The target was a BON domain-containing protein from Planctomycetaceae.

Target sequence: MSATLFVPGPEVLAEQIELAVQSKTGGRVRGLRVHVIDGCVIISGRTSTYYNKQLVTHAAMEAADDALVMNEVEVC

Starting minibinder: MSPEEIIRLIEEKRYQEVADAIENGELGPPSPRIDEIDYLLTEAAINEDYGNYLLAEEFKRKLIEEYKKLKGI

In silico complex, binder last:
Amino acid sequence: MSATLFVPGPEVLAEQIELAVQSKTGGRVRGLRVHVIDGCVIISGRTSTYYNKQLVTHAAMEAADDALVMNEVEVC
Amino acid sequence: MSPEEIIRLIEEKRYQEVADAIENGELGPPSPRIDEIDYLLTEAAINEDYGNYLLAEEFKRKLIEEYKKLKGI
Repeated sequence: MSATLFVPGPEVLAEQIELAVQSKTGGRVRGLRVHVIDGCVIISGRTSTYYNKQLVTHAAMEAADDALVMNEVEVC
Repeated sequence: MSPEEIIRLIEEKRYQEVADAIENGELGPPSPRIDEIDYLLTEAAINEDYGNYLLAEEFKRKLIEEYKKLKGI
């Protein structure tokens, strides 16, 4: 079992944020994509309620220690 | 789901189940009143998670009030 004490790079961080968001929203965001660019977390996808859209920001800020989150998930 | 069941979910802070009910059309078709309920639901849940309990309870109270207006009760 390998040690996981390293600070993750942007691609690994994006994957970790995606997993946290999927967990928090219970898969209720379709087409979920996470990008970490210039210290900004950009999240896109589609969901059916404002409630689930805002859970995305909440989960992402928790996973990235209150990083700047740009929530581009569409409510449709 | 009956109005009494929806109110019970809100009182028990089971907000994801209320959001699911909105998604499934159980509170009615999309409308500005449903949008307001969606907003109040969100604020109640997020403020509860952040520990802003007084504000969370105020949003919960308004949520129940708006839902009752929707159902005419």

All structures and outcomes described here were computed from predicted models of the interface, and none was measured.

The first trial, T42F+A45E, gave a predicted increase in binding and became the working design. Both mutations sat on the binder's third helix. T42 had touched target Y50, Y51 and Q54 and hydrogen-bonded to the Y51 backbone; the phenylalanine kept only the packing against Y51 and Q54. E45 still lay against target Y51, as the alanine had, and added a hydrogen bond to it. Elsewhere, binder Q16 gained a hydrogen bond to target R28, while binder D49 lost one to target H58. The broader nonpolar surface or the new polar contacts may have helped, but the two mutations were not separated.

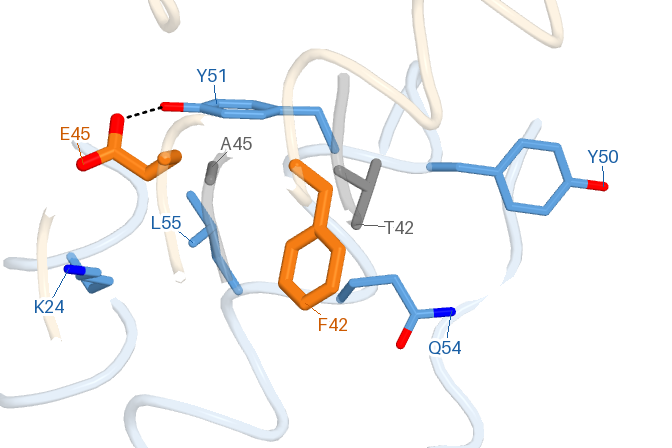
T42F+A45E beside target K24, Y50, Y51, Q54 and L55, with old side chains in gray, new ones in orange and target residues in blue. These views use one predicted model apiece and draw its polar contacts as dashes; the text goes by what most predictions agree on, which may be fewer bonds.

Within the binder, D20E+D38I sharply decreased the predicted affinity. D20, on the second helix, had formed a salt bridge with target R28, and D38, on the third, had hydrogen-bonded to the backbone of target Y50 and Y51. The variant could not be placed reliably. A carboxylate suits the exposed amides at the start of a helix, and isoleucine cannot accept their hydrogen bonds, which offered one plausible explanation.

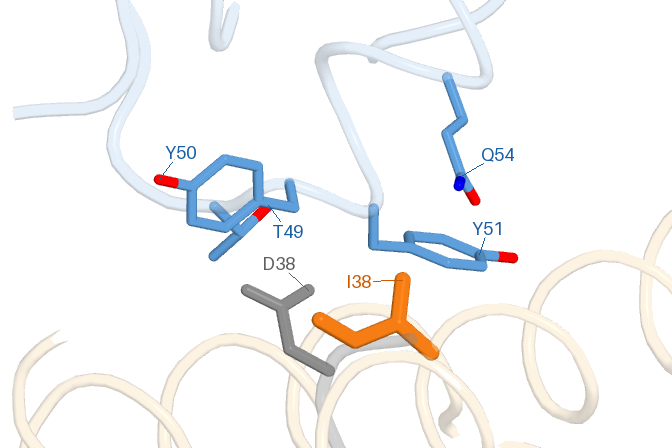
D38I with target T49, Y50, Y51 and Q54.

With E23L+E45G, the binder was predicted to hold the target far less firmly. Binder E23, on the second helix, had rested against S48 in a target loop, and binder E45 had engaged target Y51. No dependable complex emerged. Glycine removes the side chain and tends to destabilize a helix, though the leucine may have contributed too.

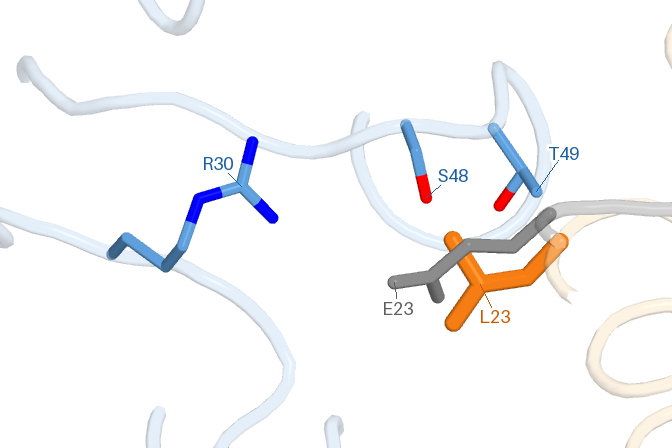
E23L near target R30, S48 and T49.

The modelled interface for Y15F+E23L was likely worse than that of the working design. Y15, on the binder's second helix, had packed against target Y51, and binder E23 against target S48. The binder now sat differently, with neither new residue in steady contact. Either the missing hydroxyl or the lost charge could have prompted the move.

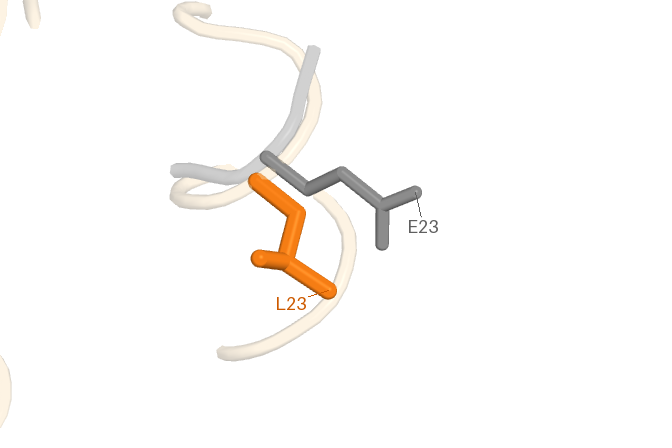
E23L, with the old binder laid onto the new pose and no target residue near enough to draw.

In the next trial, Q16V+E45I lowered predicted binding by a wide margin. Binder Q16 had hydrogen-bonded to target R28 and N52 and leaned on Y51, the partner of binder E45. The new complex was too uncertain to interpret, but neither valine nor isoleucine has a side chain that can hydrogen-bond, so the polar network around target Y51 probably suffered.

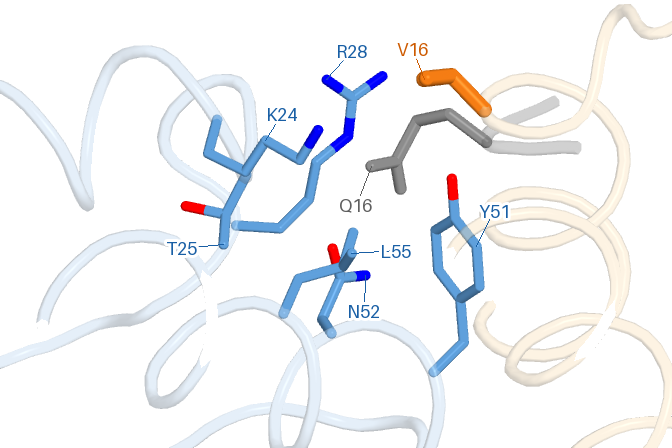
Q16V laid onto the earlier design's pose, among target K24, T25, R28, Y51, N52 and L55.

For binder Y50D, the predicted change in binding was essentially none, and the mutation was not kept. This third-helix tyrosine had both packed against target H58 and hydrogen-bonded to it. Aspartate retained just the hydrogen bond, suggesting that the ring contributed little.

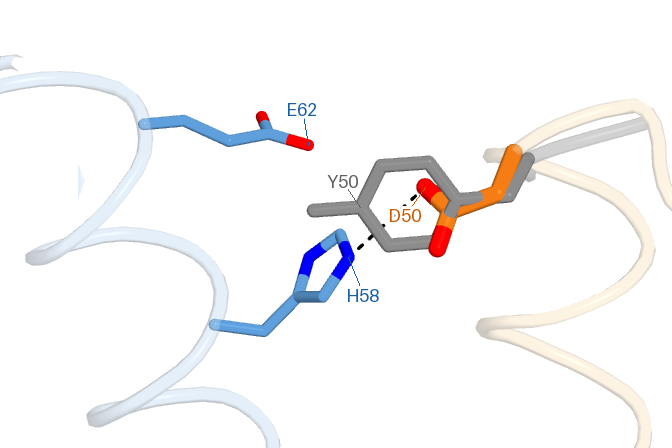
Binder Y50D beside target H58 and E62.

Introducing Q16R+D20E+F42T+N47E greatly decreased the binder's computed affinity. R16 gave up the glutamine's hydrogen bonds to target R28 and N52 for one to the K24 backbone, bringing two positive charges close together. Binder E20 only grazed target R28, whose salt bridge passed to binder E23. T42 regained its bond to the target Y51 backbone, and position 47 stayed out of steady contact. Binder Y15 also came away from target Y51. Charge repulsion and the disturbed network around R28 seemed reasonable suspects.

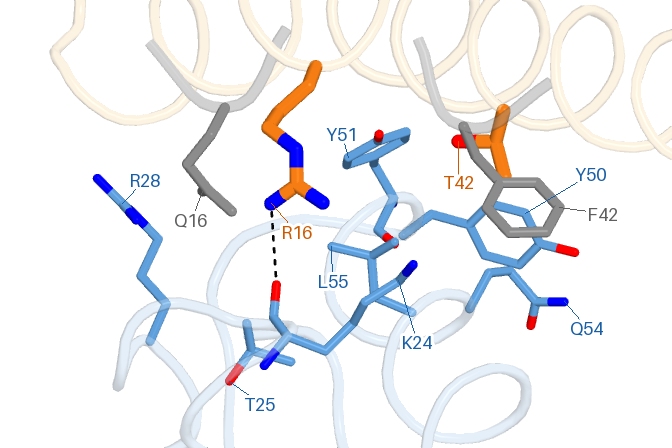
Q16R+F42T with target residues including K24, R28, Y51 and Q54.

With Y15A alone, the modelled binder held the target less firmly. The tyrosine's packing against target Y51 disappeared, alanine found no lasting partner, and the binder adopted another pose. Because this was a single mutation, it argued fairly directly that the large side chain at position 15 helped set the binder's orientation.

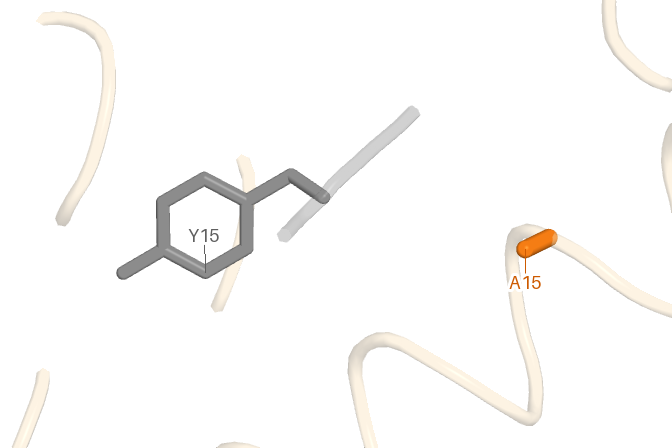
Y15A, with the old binder superimposed on the new pose and no target residue within drawing range.

The predicted interface for D20E+E23D+P32E+D38E was likely far worse than the working design's. Three binder acids changed length, having previously met target R28, S48 and the Y50 and Y51 backbone respectively, while binder P32 had made no steady contact. No trustworthy placement was found. Keeping a charge need not keep its geometry, but the contacts could not single out a cause.

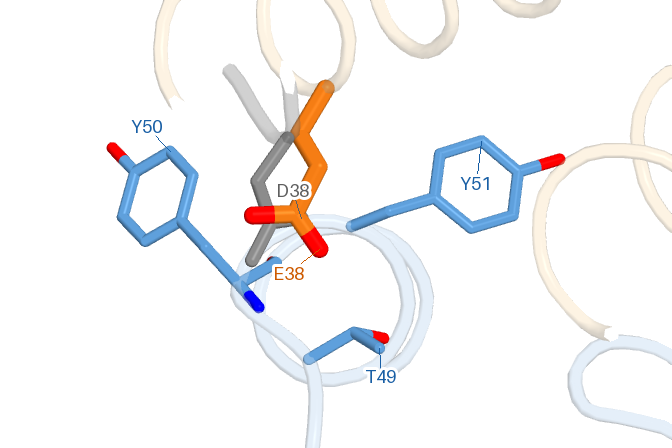
D38E against target T49, Y50 and Y51.

A19F+D38I, in turn, lowered predicted binding steeply. A19, on the binder's second helix, had fitted against target Y51, and the variant had no well-defined position on the target. Phenylalanine may have been too bulky for that space, while isoleucine again removed the carboxylate that bound the target backbone. Their effects could not be told apart.

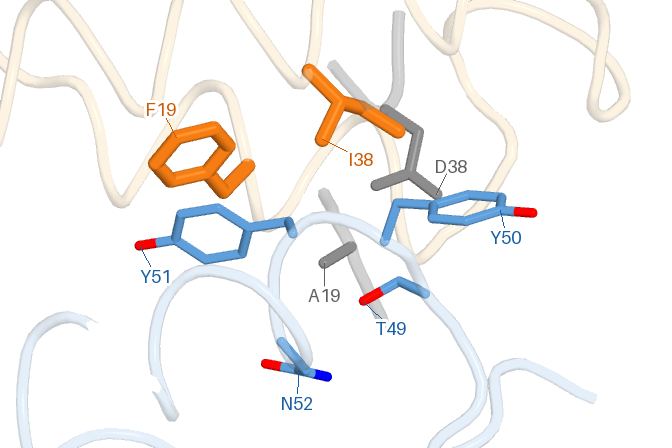
A19F+D38I around target T49, Y50, Y51 and N52.

The computed effect of Y15F+Q16Y on binding was a large decrease. Both binder residues had flanked target Y51, and the prediction no longer settled on a reliable arrangement. A rigid tyrosine at 16 would probably struggle to reproduce glutamine's hydrogen bonds to target R28 and N52, and losing the hydroxyl at 15 may have added to the cost.

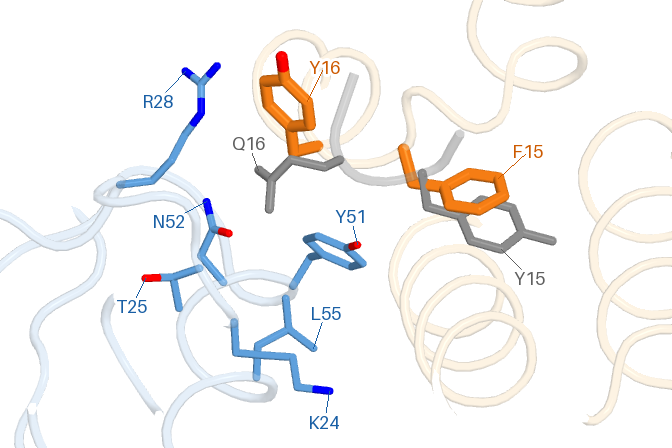
Y15F+Q16Y with target K24, T25, R28, Y51, N52 and L55.

The binder mutation Y39Q increased the predicted affinity and was carried into the working design. The tyrosine, on the third helix, had made no steady contact with the target, whereas glutamine hydrogen-bonded to target Q54. Two amide side chains pair readily, since each can both donate and accept. With nothing else mutated, this added bond was the simplest explanation.

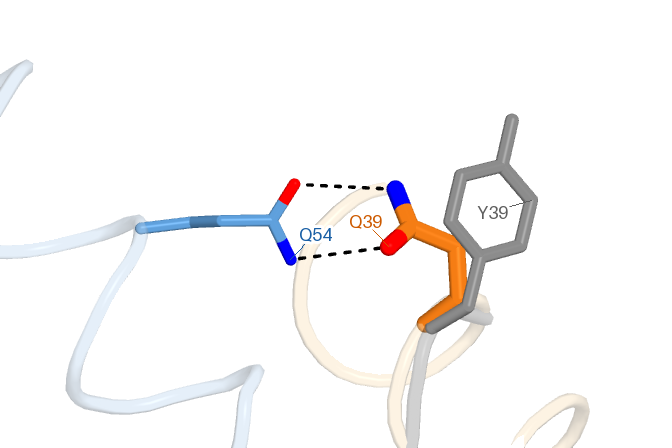
Y39Q next to target Q54.

With D38E, the binder was expected to hold the target about as firmly, and the working design kept its aspartate. Glutamate made the same hydrogen bonds to the backbone of target Y50 and Y51 and likewise touched T49 and Y50. Other contacts traded off: binder E45 gained packing against target K24, for instance, while binder F42 lost it against Y51. The site apparently accepted either acid, so D38E alone was unlikely to explain the earlier result for D20E+E23D+P32E+D38E.

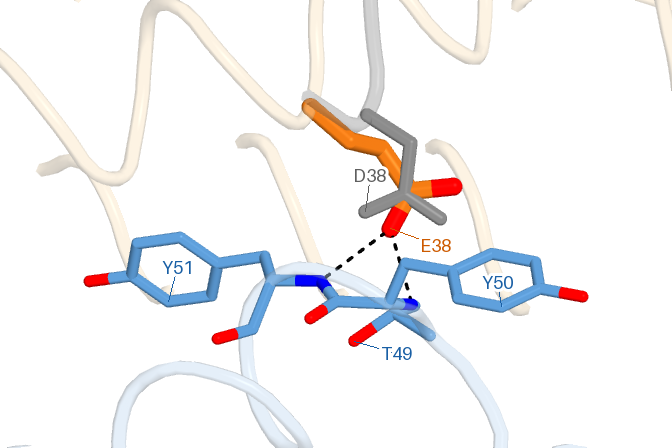
D38E alongside target T49, Y50 and Y51.

For Y15R+A19K+F42H+D49N, the computed interface was likely much poorer than that of the working design. Binder Y15, A19 and F42 had surrounded target Y51, with F42 by now also covering Q54, L55 and H58, and binder D49 had formed a salt bridge with target K24. The binder shifted, leaving H42 against target Y50 and K53 and the other three without steady partners. Charged and polar groups were presumably poor substitutes for the packing around Y51.

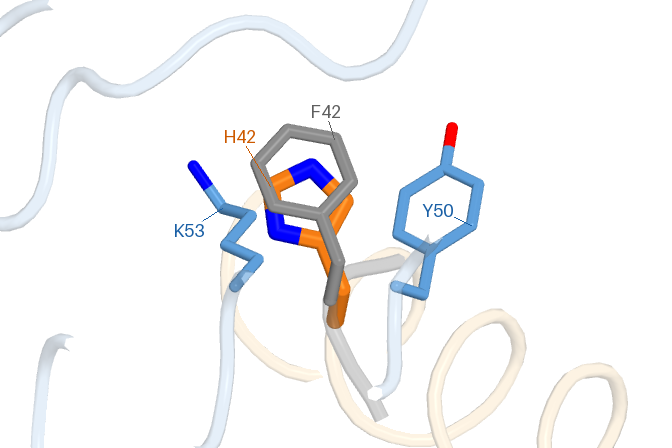
F42H near target Y50 and K53, with the old binder laid onto the new pose.

Next, D35A+D38E+D49S+Y50D raised predicted binding, and all four third-helix mutations joined the working design. Binder position 35 had no steady contact before or after, and E38 preserved the bonds to the target backbone. S49 replaced the salt bridge to target K24 with a hydrogen bond, while binder E45 packed against that lysine. Binder Y50, which had most recently contacted target E62, gave way to an aspartate that hydrogen-bonded to target H58, despite lying near the like charge of E62. D38E and Y50D had each been neutral alone, hinting at D35A, D49S or the combination, but the contacts did not clearly explain the gain.

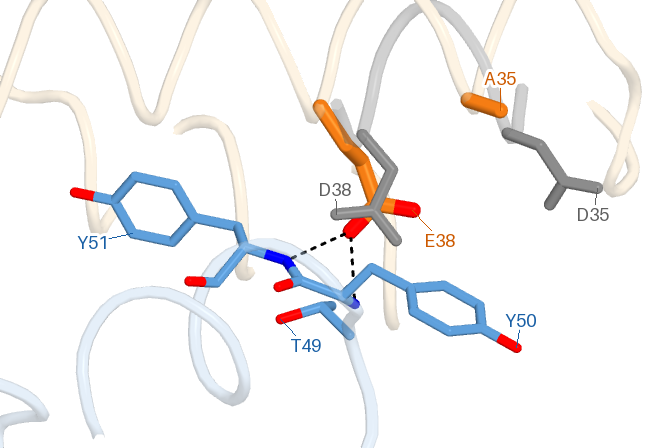
D35A+D38E with target T49, Y50 and Y51.

The predicted result of E38K+L41V+F42L+E45K was a large drop in binding. The variant had no credible docking. Lysine at 38 could not accept hydrogen bonds from the target backbone, and lysine at 45 put a positive charge where glutamate had been forming a salt bridge with target K24. The smaller side chains at binder 41 and 42 may also have thinned the packing around target Y51.

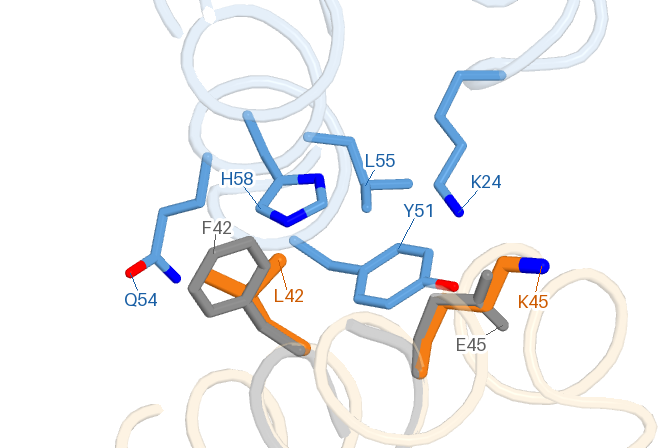
F42L+E45K laid onto the earlier design's pose, with target K24, Y51, Q54, L55 and H58.

Within the binder, Q16R+D20K+F42T+S49E strongly decreased the expected affinity. Q16 and D20 had both engaged target R28, F42 had spanned the target helix from Y51 to H58, and S49 had bonded to target K24. The new placement was too doubtful to read. Two positive side chains facing R28 would plausibly repel it, although the loss of the phenyl ring could also have mattered.

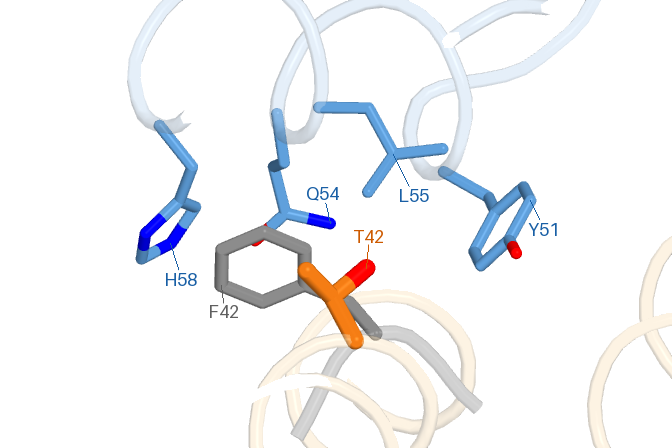
F42T beside target Y51, Q54, L55 and H58.

With L41Y, the binder was predicted to grip the target far more weakly. The leucine, on the third helix, had packed against target Y51, and this one mutation left no convincing bound arrangement. The larger, more polar tyrosine probably did not fit there, or it disturbed the packing of the binder's own helices.

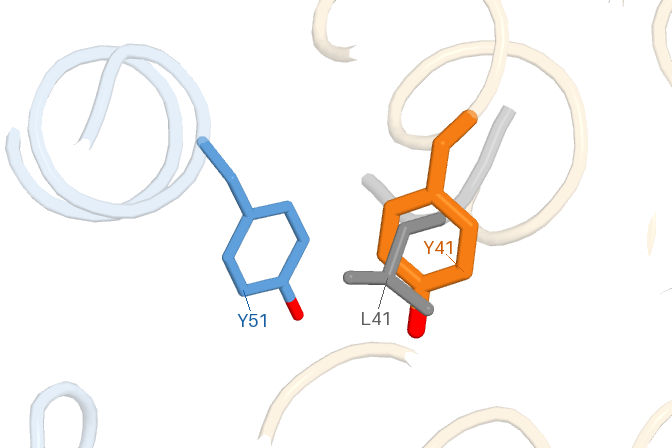
L41Y next to target Y51.

The best design overall carried D35A+D38E+Y39Q+T42F+A45E+D49S+Y50D. It was predicted to bind far better than the starting design, and its interface was modelled with confidence.

Final sequence: MSPEEIIRLIEEKRYQEVADAIENGELGPPSPRIAEIEQLLFEAEINESDGNYLLAEEFKRKLIEEYKKLKGI

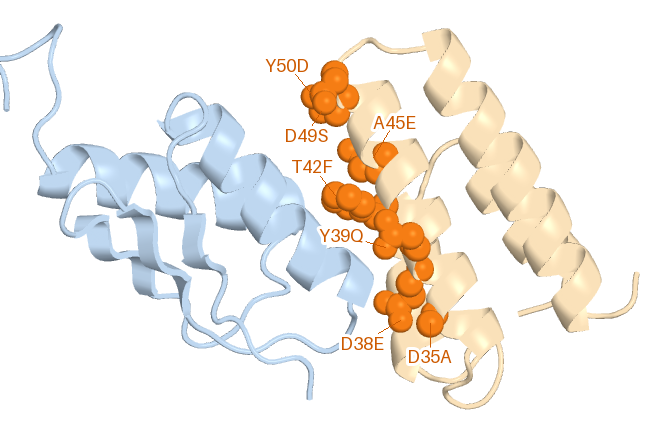
The whole final complex, with the target in pale blue, the binder in pale orange and side chains that differ from the start as orange spheres.

Taken together, the predictions favored a binder that enclosed target Y51 between two helices, using Y15, A19, L41, F42 and E45. Single mutations supported tyrosine over alanine at 15 and leucine over tyrosine at 41. The case for a small residue at 19, an aromatic ring at 42 reaching toward target Q54, L55 and H58, and an acid at 45 facing target K24 rested on combined mutations and was less certain.

Around that center, the models favored well-matched polar partners: glutamine at binder 16 for target R28 and N52, aspartate at 20 for R28, either acid at 38 for the backbone of target Y50 and Y51, and glutamine at 39 for target Q54, the only gain traced to one mutation. Binder E23 met target S48, and binder I46 rested on target H58. Binder positions 49 and 50 were more forgiving, accepting small hydrogen-bonding side chains toward target K24 and H58. The predictions disfavored variants that put positive charges opposite target K24 or R28, replaced the polar groups at binder 16, 38 or 45 with nonpolar ones, or either crowded or hollowed out the pocket around target Y51.